# Editing a minibinder against a carboxymuconolactone decarboxylase family protein

The target, a carboxymuconolactone decarboxylase family protein from Salinimicrobium: MEEKIQHSKFTLCAIKGIQELDNCLDHCTIERSLLELIKLRASQIYDCEQCREMHTREARTTGYTLQRLFALKNWRESDEFNDREKAALAWTEAITSSSRQAAVDILHDDIRKIFDEQELVAITMAVTTVDSWSRLSLTVRSFEDLADVGE

The starting design, a helical minibinder of 93 residues: MSEEEKEKINAETQKIRKKLDKALAARFAAMDNKNLKERIAQLEAILDELDRLIARLKALPETPESLSALEMAEEFKAITERSLEKTKKRLAQ

Backbone model:
């Protein structure tokens, strides 16, 4: 099926809803480069190729090198990321964990020394947005053809 | 290993890293190509180049820099192979 698939009004409405969540992040105080780091890591965790492609392109806009992009899977052992970035990555992995309540309970007090509540909400929303795109990409046929909607 | 040898290995590694950067740009162009047959050909050409770069890295003496570049190239190859297989499945449907 090479032709563009027509999508229902509800499907397009759902995509717009996720876009508005994503747009909300434009108003938070967390630096764009950190949000893109989080989104890229979440894309790897959810194994979403379209998410990874999109967020790799966005990371380039913030000056990411190829070395930094590929070091992300092993960020704990890498010198490519500072303490603030490593804290955000740790939180990302905690809230996506299969044992997330236990992981969050262990990490929360240390993370709150670095990020306030509003910042943690923004990090969490960045992850949630990727999760939503990842789930839709599994559901909607020819999802990659929605580039004119999801860019 | 002497400092001169390390410098020669790292210079070769940096040449290979520049070619990996070019391959990434080529991948973005391939994924933007809506003609699936052309996209497949582009991805196959990228995989051929990645295989050549991996072979060059494996021929180098191991340094932290050459091992890091090799790991990077292997991951890039894996991601591109997945894109190729997904594209082939779309074409067959």
């Amino acid at each position: 099926m090479e032709e563009k698939i027509q999508h229902s009004k509800f499907t397009l409405c759902a995509i717009k809803g996720i876009q508005e969540l994503d747009n909300c992040l434009d108003h938070c105080t967390i630096e764009r480069s950190l949000l893109e780091l989080i989104k890229l890591r979440a894309s790897q965790i959810y194994d979403c190729e379209q998410c990874r492609e999109m967020h790799t392109r966005e990371a380039r806009t913030t000056g990411y090198t190829l070395q930094r992009l590929f070091a992300l899977k092993n960020w704990r052992e890498s010198d490519e990321f500072n303490d603030r970035e490593k804290a955000a990555l740790a939180w990302t992995e905690a809230i996506t964990s299969s044992s997330r309540q236990a992981a969050v309970d262990i990490l929360h007090d240390d993370i709150r020394k670095i990020f306030d509540e509003q910042e943690l909400v923004a990090i969490t929303m960045a992850v949630t947005t990727v999760d939503s795109w990842s789930r839709l990409s599994l559901t909607v046929r020819s999802f990659e053809d929605l580039a004119d909607v999801g860019e | 290993m002497s400092e001169e040898e390390k410098e020669k290995i790292n210079a070769e590694t940096q040449k290979i890293r520049k070619k990996l950067d070019k391959a990434l740009a080529a991948r973005f162009a391939a994924m933007d190509n809506k003609n699936l047959k052309e996209r497949i050909a582009q991805l196959e050409a990228i995989l051929d180049e990645l295989d050549r770069l991996i072979a060059r890295l494996k021929a180098l003496p191991e340094t932290p820099e050459s091992l890091s570049a090799l790991e990077m190239a292997e991951e890039f190859k894996a991601i591109t192979e997945r894109s190729l297989e997904k594209t082939k499945k779309r074409l067959a449907q």

The site on the target comprised helical residues E49, E53, T56, R57, R60, L66, Q67, L69 and F70, plus loop residues T65, K73 and N74. All structures and changes in binding described here were computed, not measured.

A script chose the replacements, and each trial was compared with the best design up to that point, called the template. The starting design could not be placed on the target with confidence.

## Trial 1: R17K and M72A

With R17K in the binder's first helix and M72A in its third, predicted affinity rose. The binder now had a credible position, with K17 against the target's Q67 and A72 against the target's F70. A small alanine may have left room for that ring, but the two effects could not be separated. Both replacements entered the template.

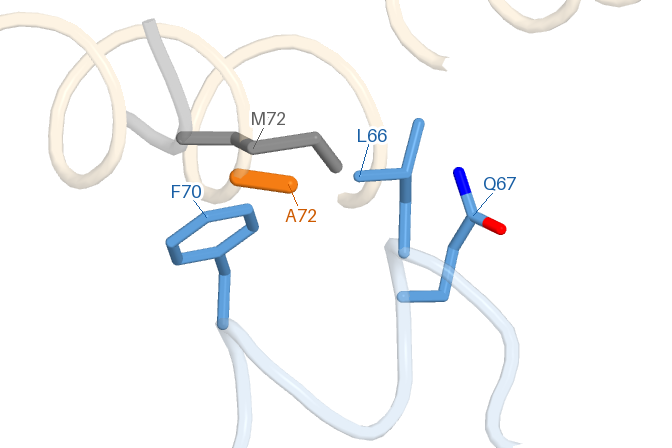
M72A near the target's L66, Q67 and F70, with the old side chain gray, the new one orange and target residues blue. Throughout, dashed lines are the polar contacts of just the one model drawn; the discussion ignores those that don't recur across predictions.

## Trial 2: A25D

A25D, in helix 1, was strongly favored by the calculation. Alanine had made no lasting contact, whereas aspartate formed a salt bridge with the target's R60. The binder's D21 gave up its own bridge to that arginine and settled against it and the target's T65, while binder K17 gained a hydrogen bond to target Q67. A well-placed negative charge apparently outweighed the loss of some polar contacts from helix 3. D25 was carried forward.

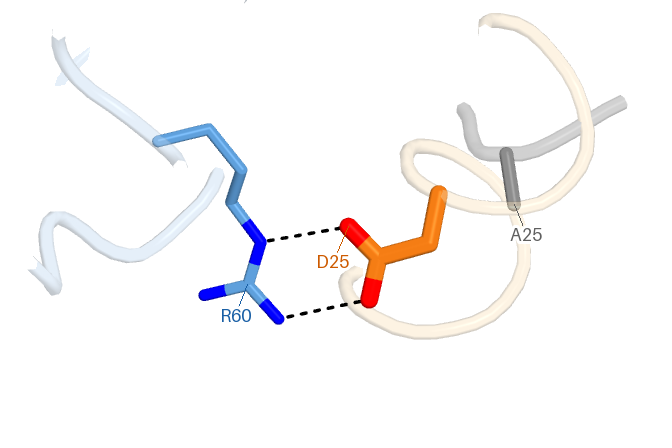
A25D beside the target's R60.

## Trial 3: L24F

The helix 1 replacement L24F underperformed in silico. Leucine had rested against the target's R60 and L66, and phenylalanine also reached T56, L69 and F70. However, the binder lost its hydrogen bonds from K17 to target Q67 and from D21 to the backbone of target L66. The larger ring may have disturbed its neighbors, so L24 stayed.

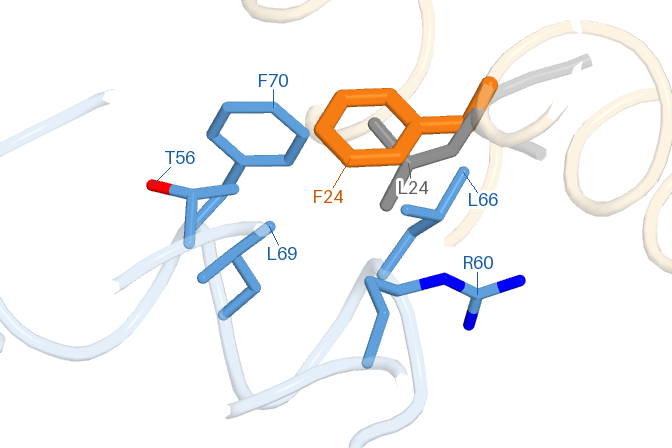
L24F among the target's T56, R60, L66, L69 and F70.

## Trial 4: K17Q and R27K

Combining K17Q and R27K in helix 1 proved superior by the score. Glutamine preserved the hydrogen bond to the target's Q67, with less packing than lysine, and K27 took over arginine's salt bridge to the target's E53. These similar contacts did not explain the gain or assign it to either replacement. Both joined the template.

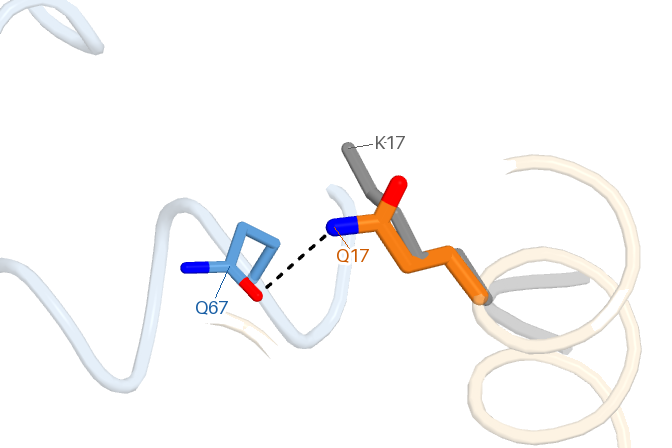
K17Q next to the target's Q67.

## Trial 5: D32P and E75Y

Predicted affinity fell sharply with D32P in helix 1 and E75Y in helix 3. Proline, which also tends to disrupt helices, removed a salt bridge to the target's R57. Tyrosine traded glutamate's contacts with the target's F70 and K73 for a hydrogen bond to T56. The binder shifted, and its F76 and I79 left the target's F70. Either replacement could have been responsible, and neither was kept.

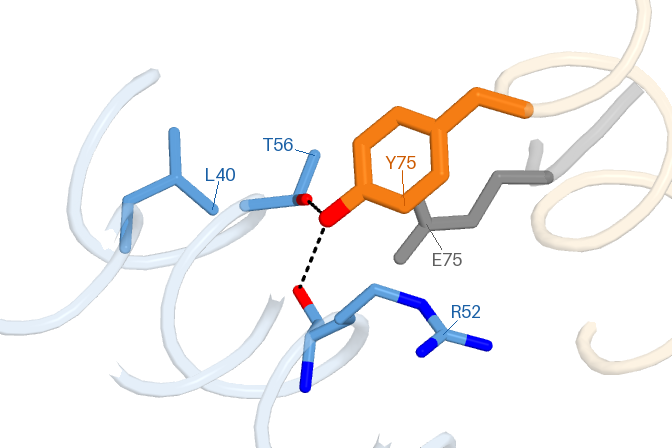
E75Y with the target's L40, R52 and T56, the old binder superimposed on the new pose.

## Trial 6: L20M and R82G

L20M in helix 1 and R82G in helix 3 left predicted affinity essentially unchanged. Methionine sat more fully against the target's L66 than leucine had, while glycine gave up arginine's faint contact with the target's E49. Both changes may have been minor, or they may have canceled out. The template remained as it was.

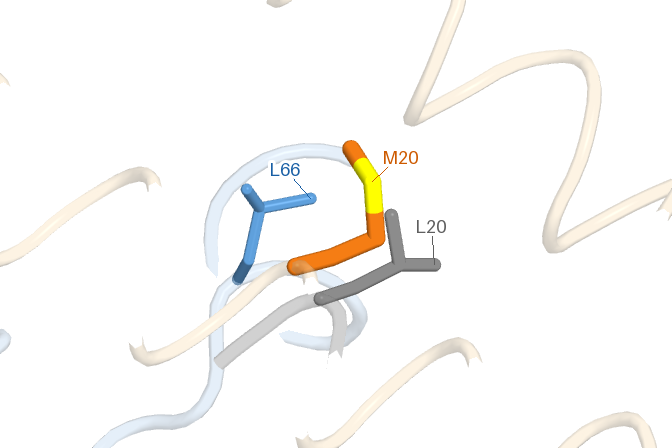
L20M beside the target's L66.

## Trial 7: F28L and E75A

The calculation disfavored F28L in helix 1 paired with E75A in helix 3. Phenylalanine had covered the target's T56, R57 and R60. Leucine retained T56 and R57, adding a backbone hydrogen bond to the latter, but missed R60. Alanine still met the target's F70 but could not bridge to K73. Lost aromatic coverage or lost charge might explain the decline, and the pair was dropped.

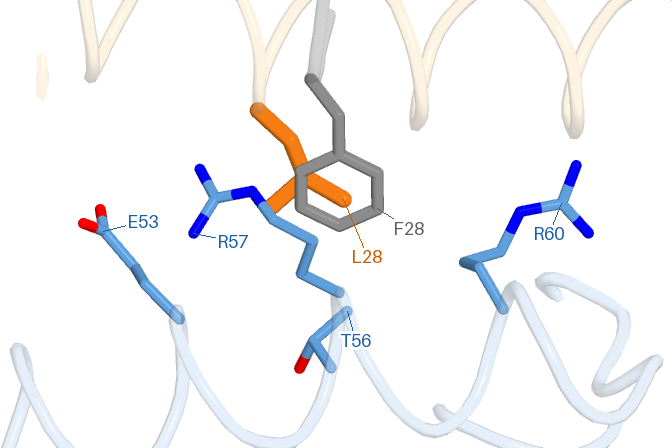
F28L with the target's E53, T56, R57 and R60.

## Trial 8: Q17R and L20I

Q17R and L20I, both in helix 1, were far inferior by the score. Arginine maintained the hydrogen bond to the target's Q67, and isoleucine lost only a glancing contact with the target's L66. Branched close to the backbone, isoleucine suits helices less well than leucine, but the contacts did not account for so large a drop. Neither replacement was retained.

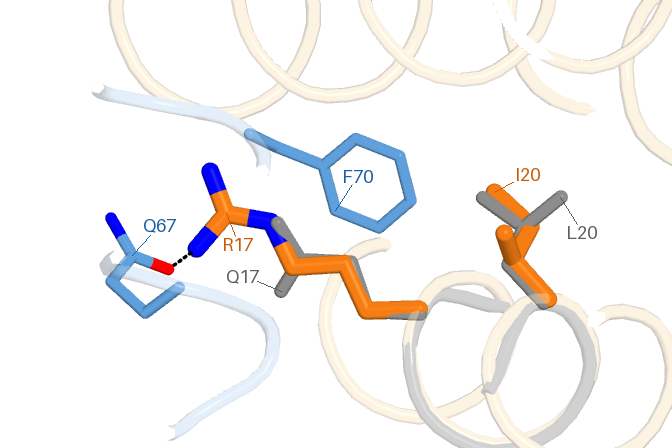
Q17R and L20I with the target's Q67 and F70, the old binder overlaid on the new pose.

## Trial 9: L20E and K86H

With L20E in helix 1 and K86H in helix 3, the design underperformed badly in silico and could no longer be placed reliably. In the template, L20 had grazed the target's L66, and K86 had formed a salt bridge with the target's E49. A charge beside a hydrophobic residue could have been costly, as could a shorter, mostly neutral histidine in place of lysine. Both were discarded.

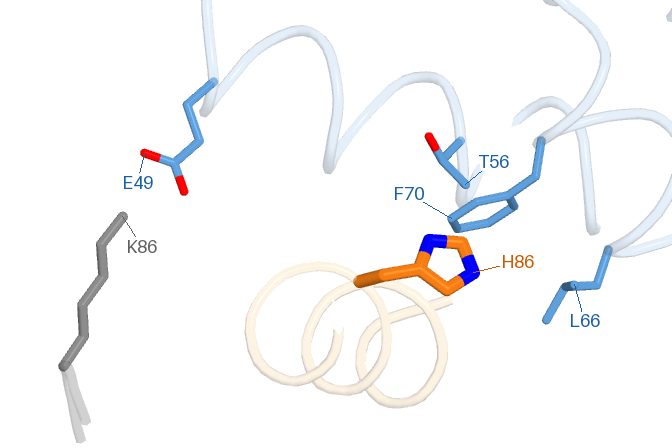
K86H with the target's E49, T56, L66 and F70, the variant superimposed on the earlier design's pose.

## Trial 10: D25E and K86E

D25E in helix 1 and K86E in helix 3 lowered predicted affinity steeply. E25 still bridged to the target's R60, but the binder's D21 rearranged and its Q17 lost the hydrogen bond to target Q67. E86 lost lysine's bridge to the target's E49, which it would be expected to repel. Both the longer acid and the reversed charge were plausible causes, and the template stood.

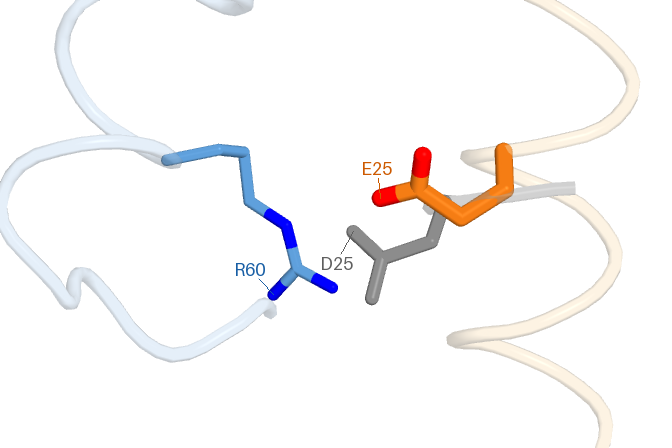
D25E beside the target's R60.

## Trial 11: R90K

R90K, in helix 3, made no appreciable difference to the score. Neither side chain held a persistent contact with the target, so this exchange of positive residues probably had little to alter. It was not adopted.

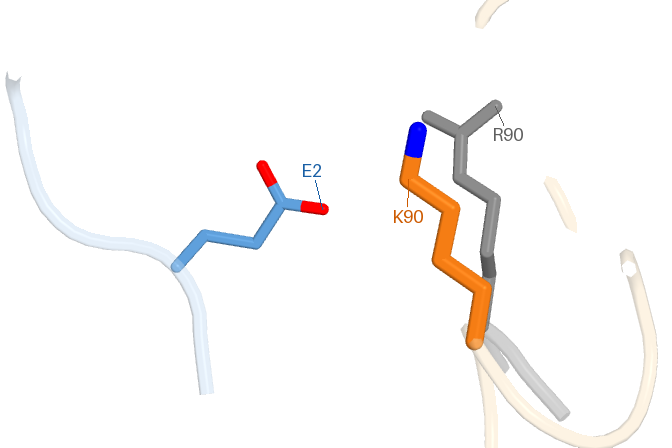
R90K shown with the target's E2.

## Trial 12: Q17Y

Q17Y in helix 1 performed about as well as the template in silico. Tyrosine leaned against the target's Q67 in place of glutamine's hydrogen bond, and the binder shifted. Its Q14 now hydrogen-bonded to that target residue, while its S68 no longer did. Gains and losses seemed to balance, and Q17 stayed.

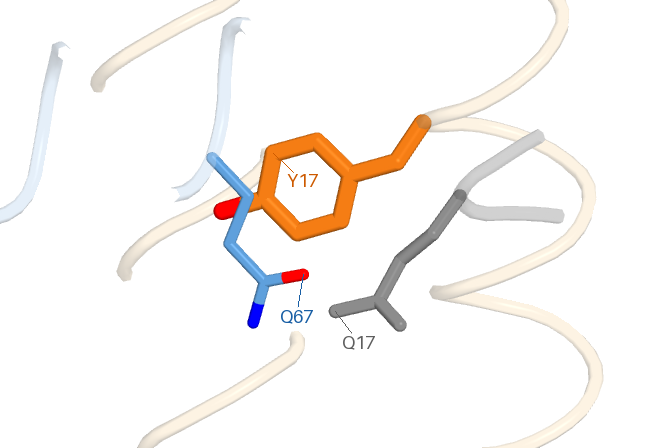
Q17Y next to the target's Q67.

## Trial 13: E75V and I79A

The calculation was roughly indifferent to E75V and I79A in helix 3. Valine stayed against the target's F70 without the bridge to K73, while A79 lost isoleucine's contact with that ring and only brushed the target's E53. New packing, including binder E71 against target F70 and binder A72 against target L66, may have compensated. The pair was not kept, but it suggested that the bridge was dispensable.

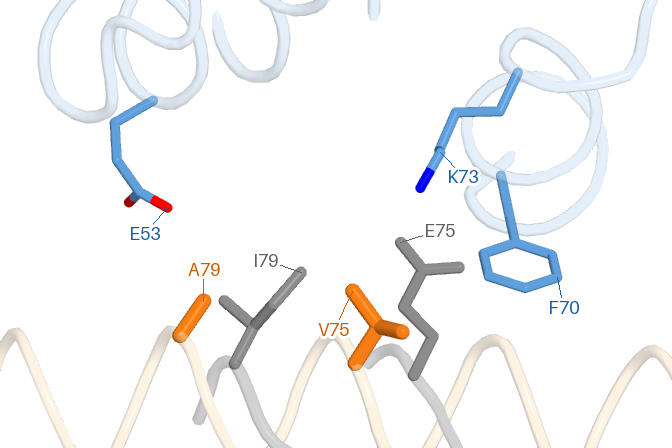
E75V and I79A with the target's E53, F70 and K73.

## Trial 14: Q17Y and E75D

Pairing Q17Y in helix 1 with E75D in helix 3 held predicted affinity about level. Tyrosine again lay against the target's Q67 in a shifted pose. The shorter aspartate touched the target's F70 but no longer bridged to K73. Since Q17Y alone had fared similarly, E75D appeared to cost little here. The template was unchanged.

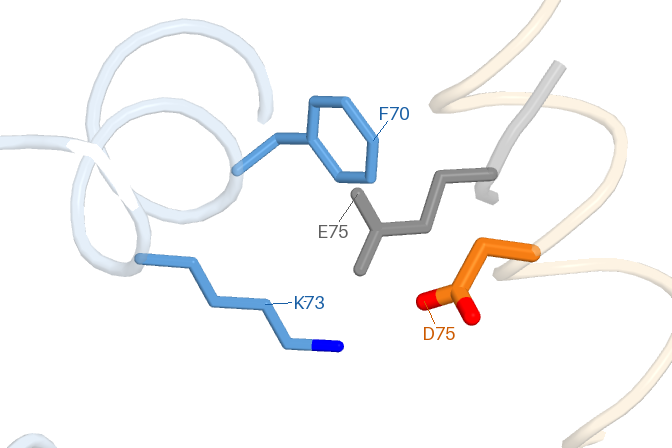
E75D near the target's F70 and K73.

## Trial 15: Q17E and E75D

Q17E in helix 1, together with E75D in helix 3, was heavily disfavored by the calculation. E17 lost glutamine's hydrogen bond and scarcely reached the target's Q67, although D75 contacted both F70 and K73 on the target. This design differed from the previous one only at position 17, implicating the glutamate. A negative charge there, one helical turn from the binder's D21, may have been unfavorable. Neither replacement was kept.

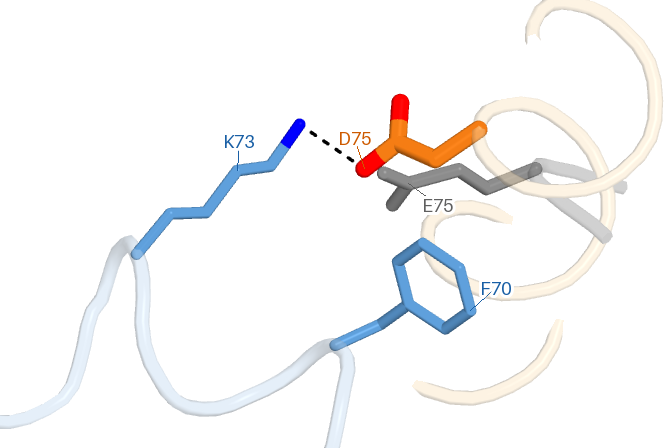
E75D with the target's F70 and K73.

## Trial 16: D21P and E75Y

D21P in helix 1 and E75Y in helix 3 were much inferior by the score. Aspartate had lain against the target's R60 and T65 and hydrogen-bonded to the backbone of L66, whereas proline merely rested against L66. Tyrosine kept contact with the target's F70 but exchanged K73 for E49, and the binder shifted. As in trial 5, a helical proline accompanied Y75, so their effects remained entangled. The pair was set aside.

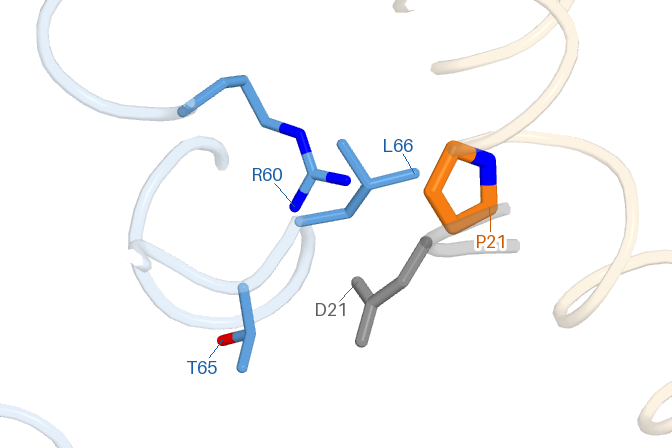
D21P among the target's R60, T65 and L66.

## Trial 17: D21E

D21E alone, in helix 1, caused a large fall in predicted affinity. Glutamate kept the hydrogen bond to the backbone of the target's L66 and added a salt bridge to R60, but left T65. Meanwhile, the binder's L24 and F76 lost target L66, and its S68 lost target Q67. An extra methylene apparently disturbed the surrounding fit more than the new bridge could repay. D21 stayed.

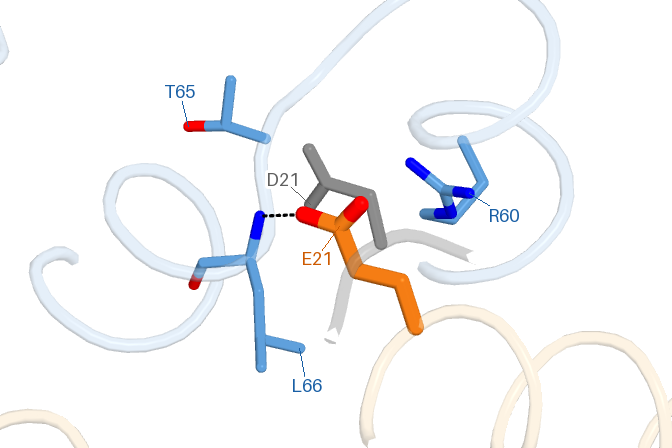
D21E among the target's R60, T65 and L66.

## The resulting design

The best design was the template from trial 4, carrying R17Q, A25D, R27K and M72A relative to the start. It far outperformed the starting design in silico and had a confidently modeled interface.

Its sequence: MSEEEKEKINAETQKIQKKLDKALDAKFAAMDNKNLKERIAQLEAILDELDRLIARLKALPETPESLSALEAAEEFKAITERSLEKTKKRLAQ

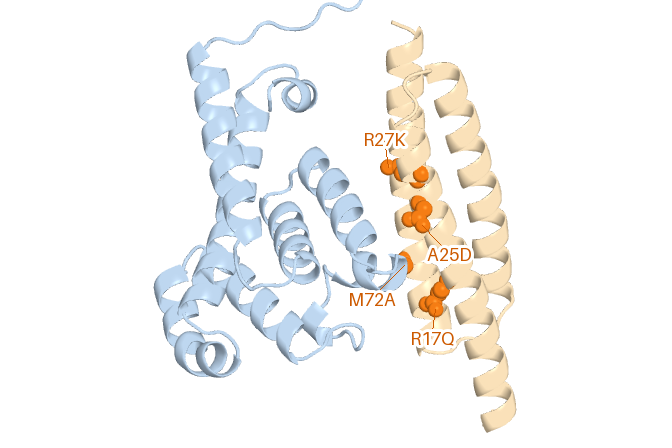
The whole final complex, with the target pale blue, the binder pale orange and side chains that differ from the start as orange spheres.

## What this target wants from a binder

The predictions favored short acids near the target's R60. Binder D25 supplied a salt bridge, and D21 fitted against the target's R60, T65 and L66 backbone. These two positions had the clearest support from single replacements. Other charge pairs joined binder K27, D32 and K86 to target E53, R57 and E49, respectively, though none was tested alone.

The favored packing used binder L24 against target R60 and L66, and an aromatic F28 across target T56, R57 and R60. From helix 3, the small A72, along with E75, F76 and I79, surrounded the target's F70, with F76 also reaching target L66. Binder Q17 and S68 hydrogen-bonded to target Q67. Tyrosine was tolerated at position 17, and so were smaller residues at 75 and 79 in some combinations.

The calculations argued against phenylalanine at binder position 24 and glutamate at 17 or 21. With less certainty, because the replacements came in pairs, they also discouraged helical prolines, tyrosine at 75, isoleucine or glutamate at 20, and losing the positive charge at 86. Added contacts did not reliably raise predicted affinity, and side chains that fitted without displacing their neighbors generally fared better.